Side-chain swaps in an antibody against BT9727_0768

The target was UPF0342 protein BT9727_0768 from Bacillus thuringiensis subsp. konkukian.

Target sequence: MTKNIHDVAYELQKAIAENDDFKTLKESYAAVQADAASKNLFDEFRTMQLSLQQKMMQGQEITEEDNQQAQEVVVRIQQDAKITKLMETEQRLNVVIGDVNKIIMKPLEELYSAQQQA

Starting antibody Fv, numbered sequentially along each chain: VH: EVQLVESGAEVKKPGSSVKVSCKASGGTFSNYIISWVRQAPGQGLEWMGRINPKKGTARYAQKFQGRVTITADESTSTAYMELSSLRSEDTAVYYCARAKSRKSYYRMAYWGQGTTVTVSS VL: QSALTQPASVSGSLGQSVTISCTGTSSIFYFFLGISWYQQHPGKAPNLMIYDRGRASGVSNRFSGSKSGNTASLTISGLQAEDEADYYCSSLYLFKGIVFGGGTKLTVL

Folding the sequences together gives this model.
Amino acid sequence: MTKNIHDVAYELQKAIAENDDFKTLKESYAAVQADAASKNLFDEFRTMQLSLQQKMMQGQEITEEDNQQAQEVVVRIQQDAKITKLMETEQRLNVVIGDVNKIIMKPLEELYSAQQQA
Amino acid sequence: EVQLVESGAEVKKPGSSVKVSCKASGGTFSNYIISWVRQAPGQGLEWMGRINPKKGTARYAQKFQGRVTITADESTSTAYMELSSLRSEDTAVYYCARAKSRKSYYRMAYWGQGTTVTVSS
Amino acid sequence: QSALTQPASVSGSLGQSVTISCTGTSSIFYFFLGISWYQQHPGKAPNLMIYDRGRASGVSNRFSGSKSGNTASLTISGLQAEDEADYYCSSLYLFKGIVFGGGTKLTVL
Repeated sequence: MTKNIHDVAYELQKAIAENDDFKTLKESYAAVQADAASKNLFDEFRTMQLSLQQKMMQGQEITEEDNQQAQEVVVRIQQDAKITKLMETEQRLNVVIGDVNKIIMKPLEELYSAQQQA
Repeated sequence: EVQLVESGAEVKKPGSSVKVSCKASGGTFSNYIISWVRQAPGQGLEWMGRINPKKGTARYAQKFQGRVTITADESTSTAYMELSSLRSEDTAVYYCARAKSRKSYYRMAYWGQGTTVTVSS
Repeated sequence: QSALTQPASVSGSLGQSVTISCTGTSSIFYFFLGISWYQQHPGKAPNLMIYDRGRASGVSNRFSGSKSGNTASLTISGLQAEDEADYYCSSLYLFKGIVFGGGTKLTVL
């Protein structure tokens, strides 16, 4: 029986949306947004992230001074319980998504590996 | 012109410590960030931490936090990496590497020859 | 495992081109800041080849780097026997420091 690849992909999307780590991610994100101190710190981090990314896109280097300033925000993030829960949940979900990607790519990996052996 | 020369190979017992030195020549020592990178046999590269010799400030990879101490002696242009509570999985070649400049501290343009540390009973 | 994923091996024939990929995780917190490429021959220290789109001093213009989205690529054109080595990508992450990919063994056929 030949399965439609897009139908299977939509079933995968549904499984991801129902995943416990994804549900926890949504809850932890909402908790950050609902707390003024945590939200302000998270927004500060996102603004800093954008600034560093713009610097890299303009061909500029990330200096030690840039990193030192960023680390002051990073330390405060690591001390915020709501944001660290969000970080940990994202990390767990990324492991799950990574595992799924490995499974999806396995046929191509095996094909290319057989060619190198030939 | 730039040269990083590391101390000789070490054989250590589990639970002990090792201190590897890295003497730098060429340029002003305090202007450059020194990193330590290790490579277990048959494995990839693993960053351990770095030091800014001018400020004397070090930063460590989370995996090594609490076991590694990185220092620098500007008067001898030498950086040091000390790893404590050694285990067999710490058997590796330990490299020091110099950043291109403080502006590009994450780019390791110059490398020492490597120091083999073997941890065995 | 590593936040930067590389294929374990690639191969190419003398005179041809190969591309080695390096993919970071799409993440709010774990995004990479720049990409560097290192070449390592057996028994030797790594050698910096490419940083973002620049080449380190003395590196042939046969080596080039590019980036699209979360994937960086090292392209080696005009393959020569001495290009056979291990290749590592590396990046700066704010929460992790400097991270290396798992490495790619290039075989020249």

All structures and binding changes here were predicted by a computational model, not observed in experiments.

Mutant 1. With light Phe31 to Val and light Phe95 to Val, predicted affinity increased over the start, making this the running best. Val31 kept the contacts with target Gln49 and Gln53, so a ring seemed unnecessary there. Val95 still met target Phe45 but gave up Val74, Ile77 and Met87. Elsewhere, heavy Arg59 gained a hydrogen bond to target Gln71. The contacts did not clearly explain the gain, and neither swap was tested alone.

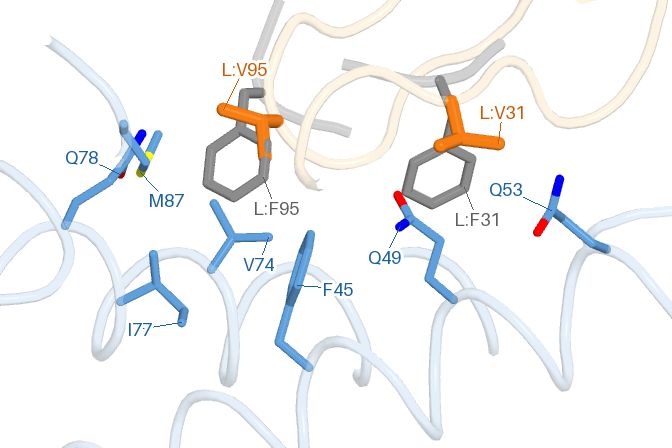
Light Phe95 to Val and Phe31 to Val near target Phe45, Gln49, Gln53 and Met87, with old side chains gray, new ones orange and target residues blue. Throughout, dashed lines are the polar contacts of just the one model drawn; the text goes by what most predictions agree on, which may be fewer bonds.

Mutant 2. Heavy Ile33 to Phe, heavy Arg50 to His and light Tyr30 to Lys came out slightly behind the running best in the prediction. Phe33 still rested against target Glu64, and Lys30 kept the hydrogen bond to target Gln91. His50, shorter than arginine and mostly uncharged, lost the salt bridge to target Glu64, a plausible source of the small cost.

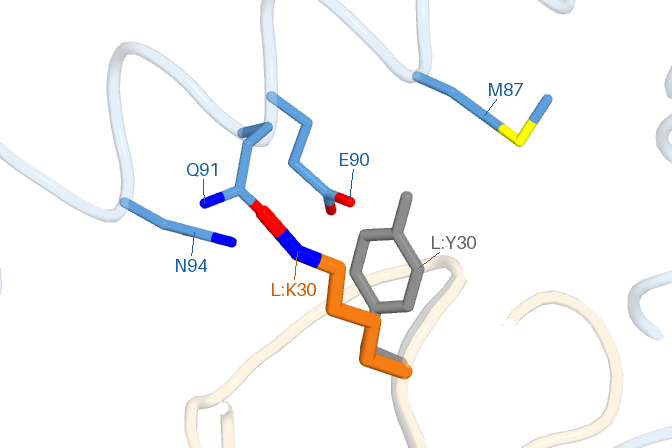
Light Tyr30 to Lys, with target Met87, Glu90, Gln91 and Asn94.

Mutant 3. Heavy Ile33 to Tyr, heavy Tyr105 to Phe and light Tyr30 to Gln left predicted affinity about level. Tyr33 added a hydrogen bond to target Glu64, and Phe105 reached target Ile62 and Thr63 as well as Asn67. Gln30 dropped the hydrogen bond to target Gln91, so gains and losses may have cancelled.

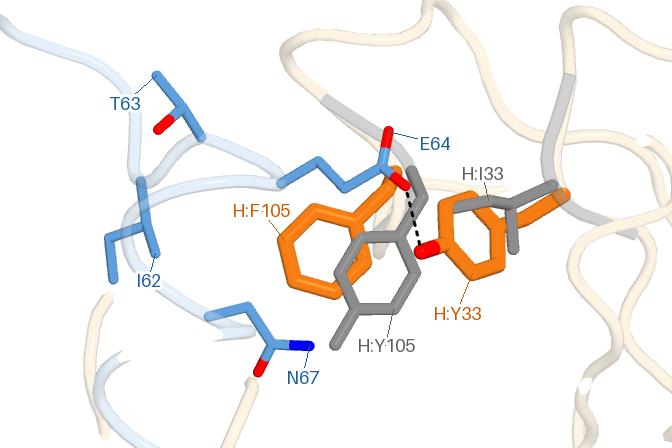
Heavy Tyr105 to Phe and Ile33 to Tyr, beside target Ile62, Thr63, Glu64 and Asn67.

Mutant 4. After heavy Arg102 to His, heavy Lys103 to Gln and light Leu94 to Trp, the modelled interaction got far weaker. The heavy swaps removed positive charges that had lain loosely near target Glu64, although Gln103 gained a backbone hydrogen bond to it. Trp94 kept leucine's contacts with target Phe45, Gln49, Leu52 and Ala70 and added Met48. Lost charge attraction or crowding by the large ring might have been responsible, but the contacts did not settle it.

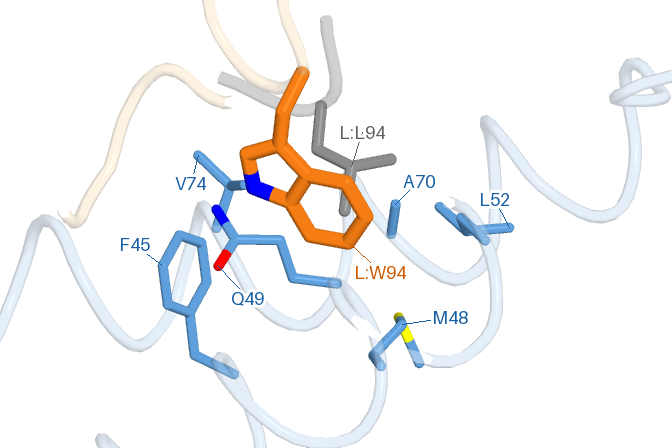
Light Leu94 to Trp, among target Phe45, Met48, Gln49, Leu52 and Ala70.

Mutant 5. Pairing heavy Lys55 to Phe with light Tyr30 to Asp made little difference to predicted binding. Phe55 lost lysine's hydrogen bond to target Gln68, while Asp30 left target Gln91 and only grazed Gln49. Neither of the old polar contacts appeared essential.

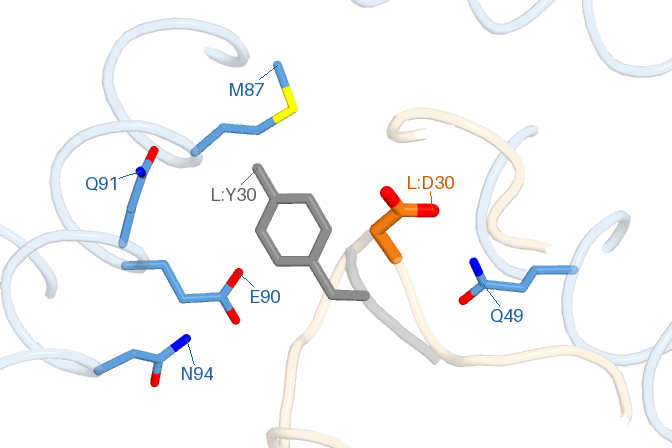
Light Tyr30 to Asp, with target Gln49, Met87, Glu90 and Gln91.

Mutant 6. The combination of light Phe29 to His, light Val31 to Gln and light Leu92 to Thr was predicted to bind far worse. Phe29 had nestled among target Phe42, Phe45, Ile83, Leu86 and Met87, Val31 against target Gln49 and Gln53, and Leu92 against target Ile62. The mutant could not be placed reliably, so its contacts were unknown. Making all three side chains more polar probably undermined hydrophobic packing.

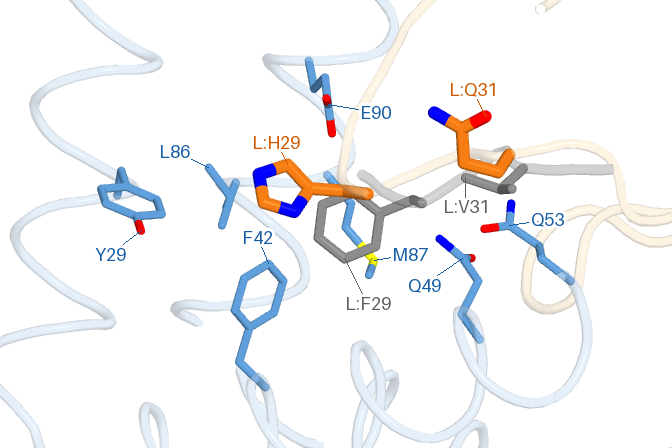
Light Phe29 to His and Val31 to Gln, with target Phe42, Gln49, Gln53, Leu86 and Met87.

Mutant 7. Light Ile28 to Arg, light Tyr30 to Gly and light Val31 to Ile sharply decreased predicted affinity. Arg28 lost isoleucine's contact with target Phe42 and sat against target Tyr29 and the positively charged Arg46. Gly30 gave up target Gln91, while Ile31 kept valine's partners. Charge repulsion and a loop loosened by glycine could both have contributed.

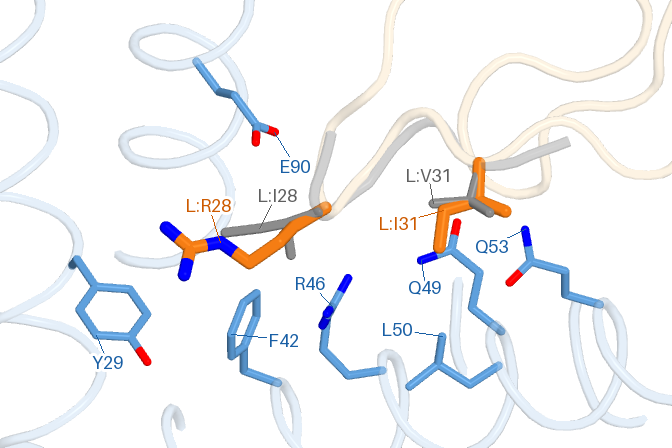
Light Ile28 to Arg and Val31 to Ile, near target Tyr29, Phe42, Arg46, Gln49 and Gln53.

Mutant 8. With heavy Ile33 to Val, heavy Ser104 to Ala and heavy Arg107 to Ala, the modelled interaction stayed about as strong. Val33 still touched target Glu64, and Ala104 bonded to target Glu61 through its backbone. Arg107's salt bridge to that glutamate vanished, perhaps offset by a new one between heavy Lys55 and target Glu65.

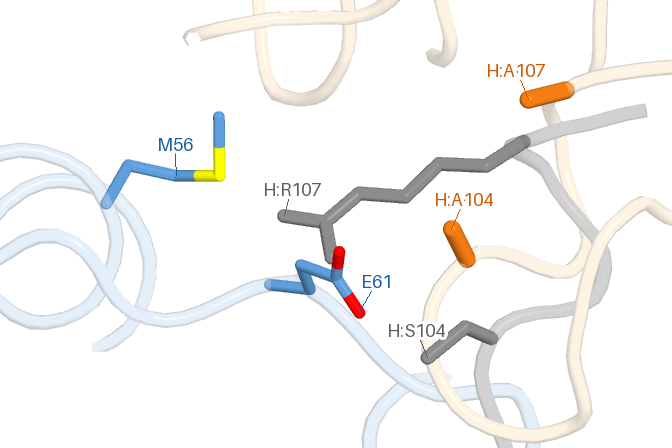
Heavy Ser104 to Ala and Arg107 to Ala, beside target Met56 and Glu61.

Mutant 9. Heavy Asn31 to Ser and light Tyr30 to Gln came out roughly even with the running best in the prediction. Heavy position 31 had no lasting target contact before or after. Gln30 merely brushed target Glu90 and Gln91, again suggesting that tyrosine's hydrogen bond was dispensable.

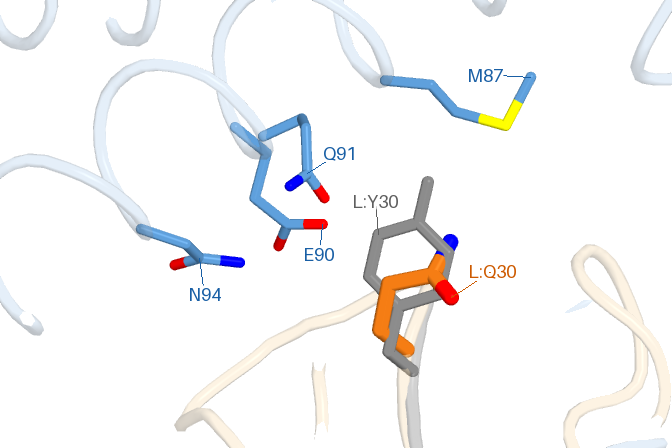
Light Tyr30 to Gln, with target Met87, Glu90, Gln91 and Asn94.

Mutant 10. Together, light Ile28 to Arg and light Tyr30 to Glu were predicted to diminish binding. Arg28 lost the hydrophobic contact with target Phe42 and the backbone hydrogen bonds to target Gln49 and Glu90, and it brought a like charge close to target Arg46. Glu30 traded target Gln91 for faint contacts. The arginine looked the likelier cause.

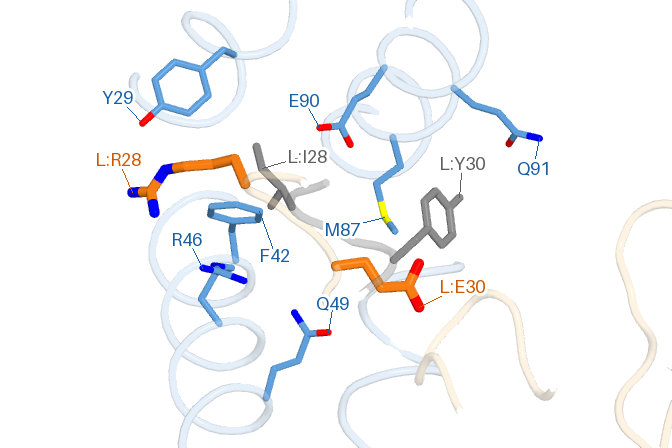
Light Ile28 to Arg and Tyr30 to Glu, near target Phe42, Arg46, Gln49 and Glu90.

Mutant 11. Predicted affinity decreased with light Ile28 to Arg and light Tyr30 to Gln. Gln30 shifted from target Gln91 to Met87, while Arg28 again left target Phe42 and lay near Arg46. Because Gln30 had been tolerated in mutants 3 and 9, this pointed to arginine as a poor replacement for isoleucine.

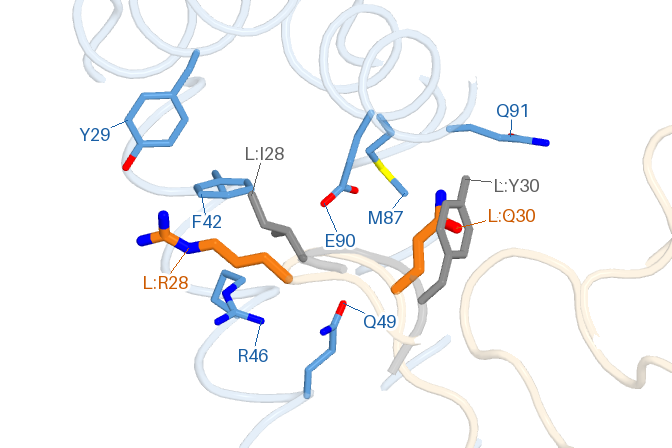
Light Ile28 to Arg and Tyr30 to Gln, near target Phe42, Arg46, Met87 and Gln91.

Mutant 12. Heavy Tyr105 to Phe, light Tyr30 to Glu and light Val95 to Phe came out far ahead in the prediction and became the running best. Where valine had reached only target Phe45, the restored Phe95 also met Val74, Ile77, Gln78 and Met87 on the target's helices. Phe105 added target Thr63 and Glu64 to its contact with Asn67, while Glu30 only skimmed target Gln49. Refilling the hydrophobic pocket was an appealing explanation, but mutant 1 had improved while losing that ring, so the credit belonged to the combination.

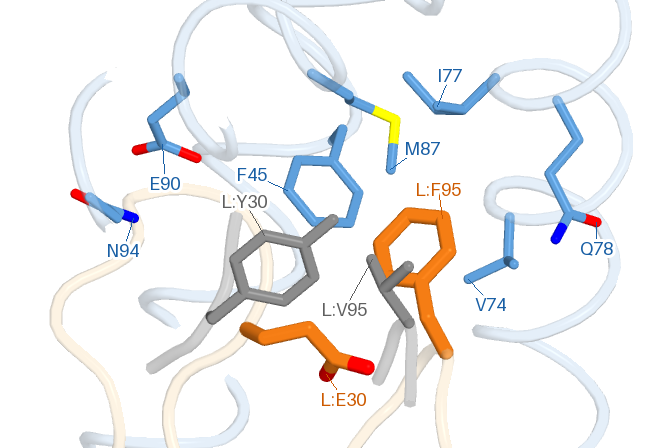
Light Val95 to Phe and Tyr30 to Glu, with target Phe45, Val74, Ile77, Gln78 and Met87.

Mutant 13. Heavy Phe105 to Gln and light Leu94 to Ser made the modelled interaction much weaker than in the new running best. Phe105 had lain across target Thr63, Glu64 and Asn67, whereas glutamine scarcely reached Glu64. Ser94 lost leucine's contacts with target Phe45, Met48 and Leu52, along with its backbone hydrogen bond to Gln71. Stripping nonpolar surface from both sites probably explained the drop.

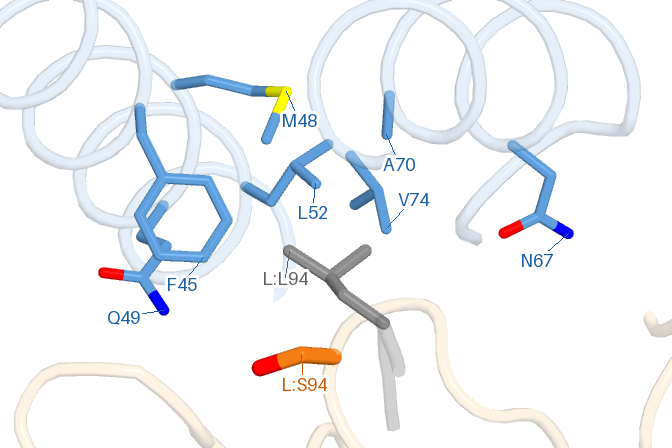
Light Leu94 to Ser, among target Phe45, Met48, Gln49 and Leu52.

Mutant 14. Carrying heavy Lys103 to His, heavy Arg107 to Asn and light Ile28 to His, this mutant was predicted to bind worse. His103 stayed peripheral, like the lysine. Asn107 lost the salt bridge to target Glu61, though heavy Lys100 formed one instead. His28 gained a side-chain hydrogen bond to target Glu90 but let go of Phe42. Since mutant 8 had tolerated losing Arg107, the missing isoleucine seemed the stronger suspect.

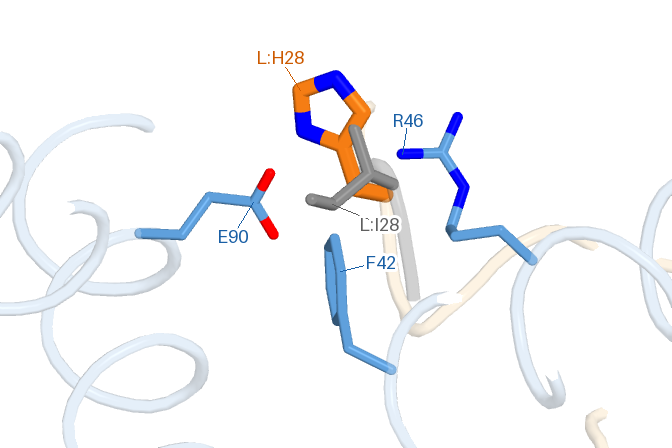
Light Ile28 to His, with target Phe42, Arg46 and Glu90.

Mutant 15. Heavy Lys100 to Leu, light Gly54 to Lys and light Tyr93 to Thr were predicted to boost binding slightly, and all three joined the running best. None of these positions held a steady target contact before or after. Elsewhere, heavy Lys55 gained a salt bridge to target Glu65, and light Leu33 met target Ile62. Any benefit was presumably indirect.

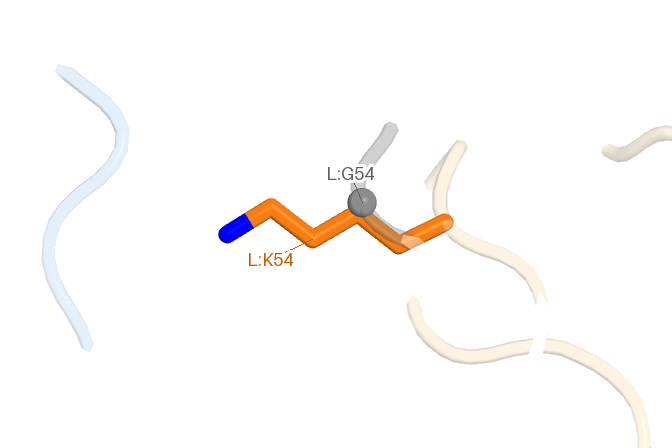
Light Gly54 to Lys, with no target residue near enough to be drawn.

Mutant 16. With heavy Phe105 to Ser, light Phe29 to Ser and light Phe95 to Trp, predicted affinity decreased. Ser105 gave up the ring's close fit against target Thr63, Glu64 and Asn67. Ser29 gained hydrogen bonds to target Glu90 but lost Phe45, Ile83 and Leu86. Trp95 also lost target Phe45, while adding Thr84 and a hydrogen bond to Gln91. The new polar contacts apparently did not repay the lost packing.

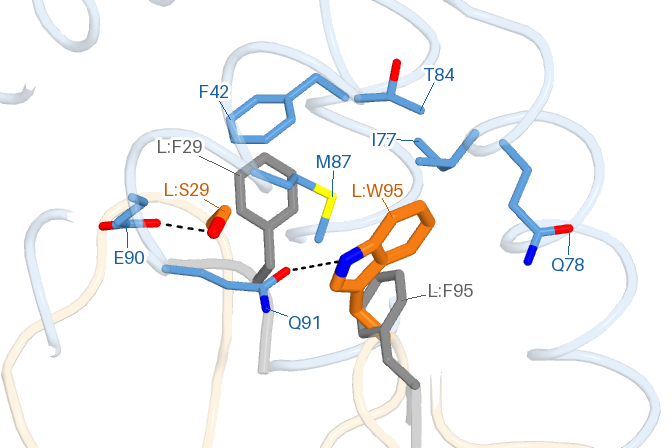
Light Phe29 to Ser and Phe95 to Trp, with target Phe42, Ile77, Thr84, Met87, Glu90 and Gln91.

The overall best was mutant 15, predicted to bind far better than the start. It carried heavy Lys100 to Leu and Tyr105 to Phe, plus light Tyr30 to Glu, Phe31 to Val, Gly54 to Lys and Tyr93 to Thr. Light position 95 had returned to its starting Phe.

Final sequence: VH: EVQLVESGAEVKKPGSSVKVSCKASGGTFSNYIISWVRQAPGQGLEWMGRINPKKGTARYAQKFQGRVTITADESTSTAYMELSSLRSEDTAVYYCARALSRKSFYRMAYWGQGTTVTVSS VL: QSALTQPASVSGSLGQSVTISCTGTSSIFEVFLGISWYQQHPGKAPNLMIYDRKRASGVSNRFSGSKSGNTASLTISGLQAEDEADYYCSSLTLFKGIVFGGGTKLTVL

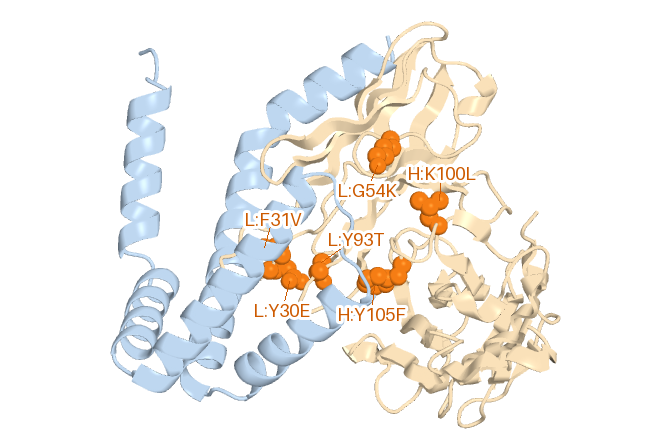
The whole final complex, with the target pale blue, the binder pale orange and side chains that differ from the start as orange spheres.

The predictions favored a hydrophobic light-chain surface against the target's helices. Light Ile28 met target Phe42, light Phe29 sat among target Phe42, Phe45, Ile83, Leu86 and Met87, and light Leu94 lay against target Phe45 and Met48. The best designs had Phe at light 95, reaching target Val74 and Ile77. Valine sufficed at light 31, and light 30 accepted several polar residues.

On the heavy chain, the predictions favored an aromatic ring at 105 across target Thr63, Glu64 and Asn67, with polar or positive partners nearby for target Glu61, Glu64 and Glu65. Individual salt bridges there seemed less critical than the packing. Although swaps were always tested in groups, the pattern argued against arginine or histidine at light 28, beside target Arg46, and against small or polar replacements at light 29, light 94 and heavy 105. Tryptophan at light 94 was also suspect.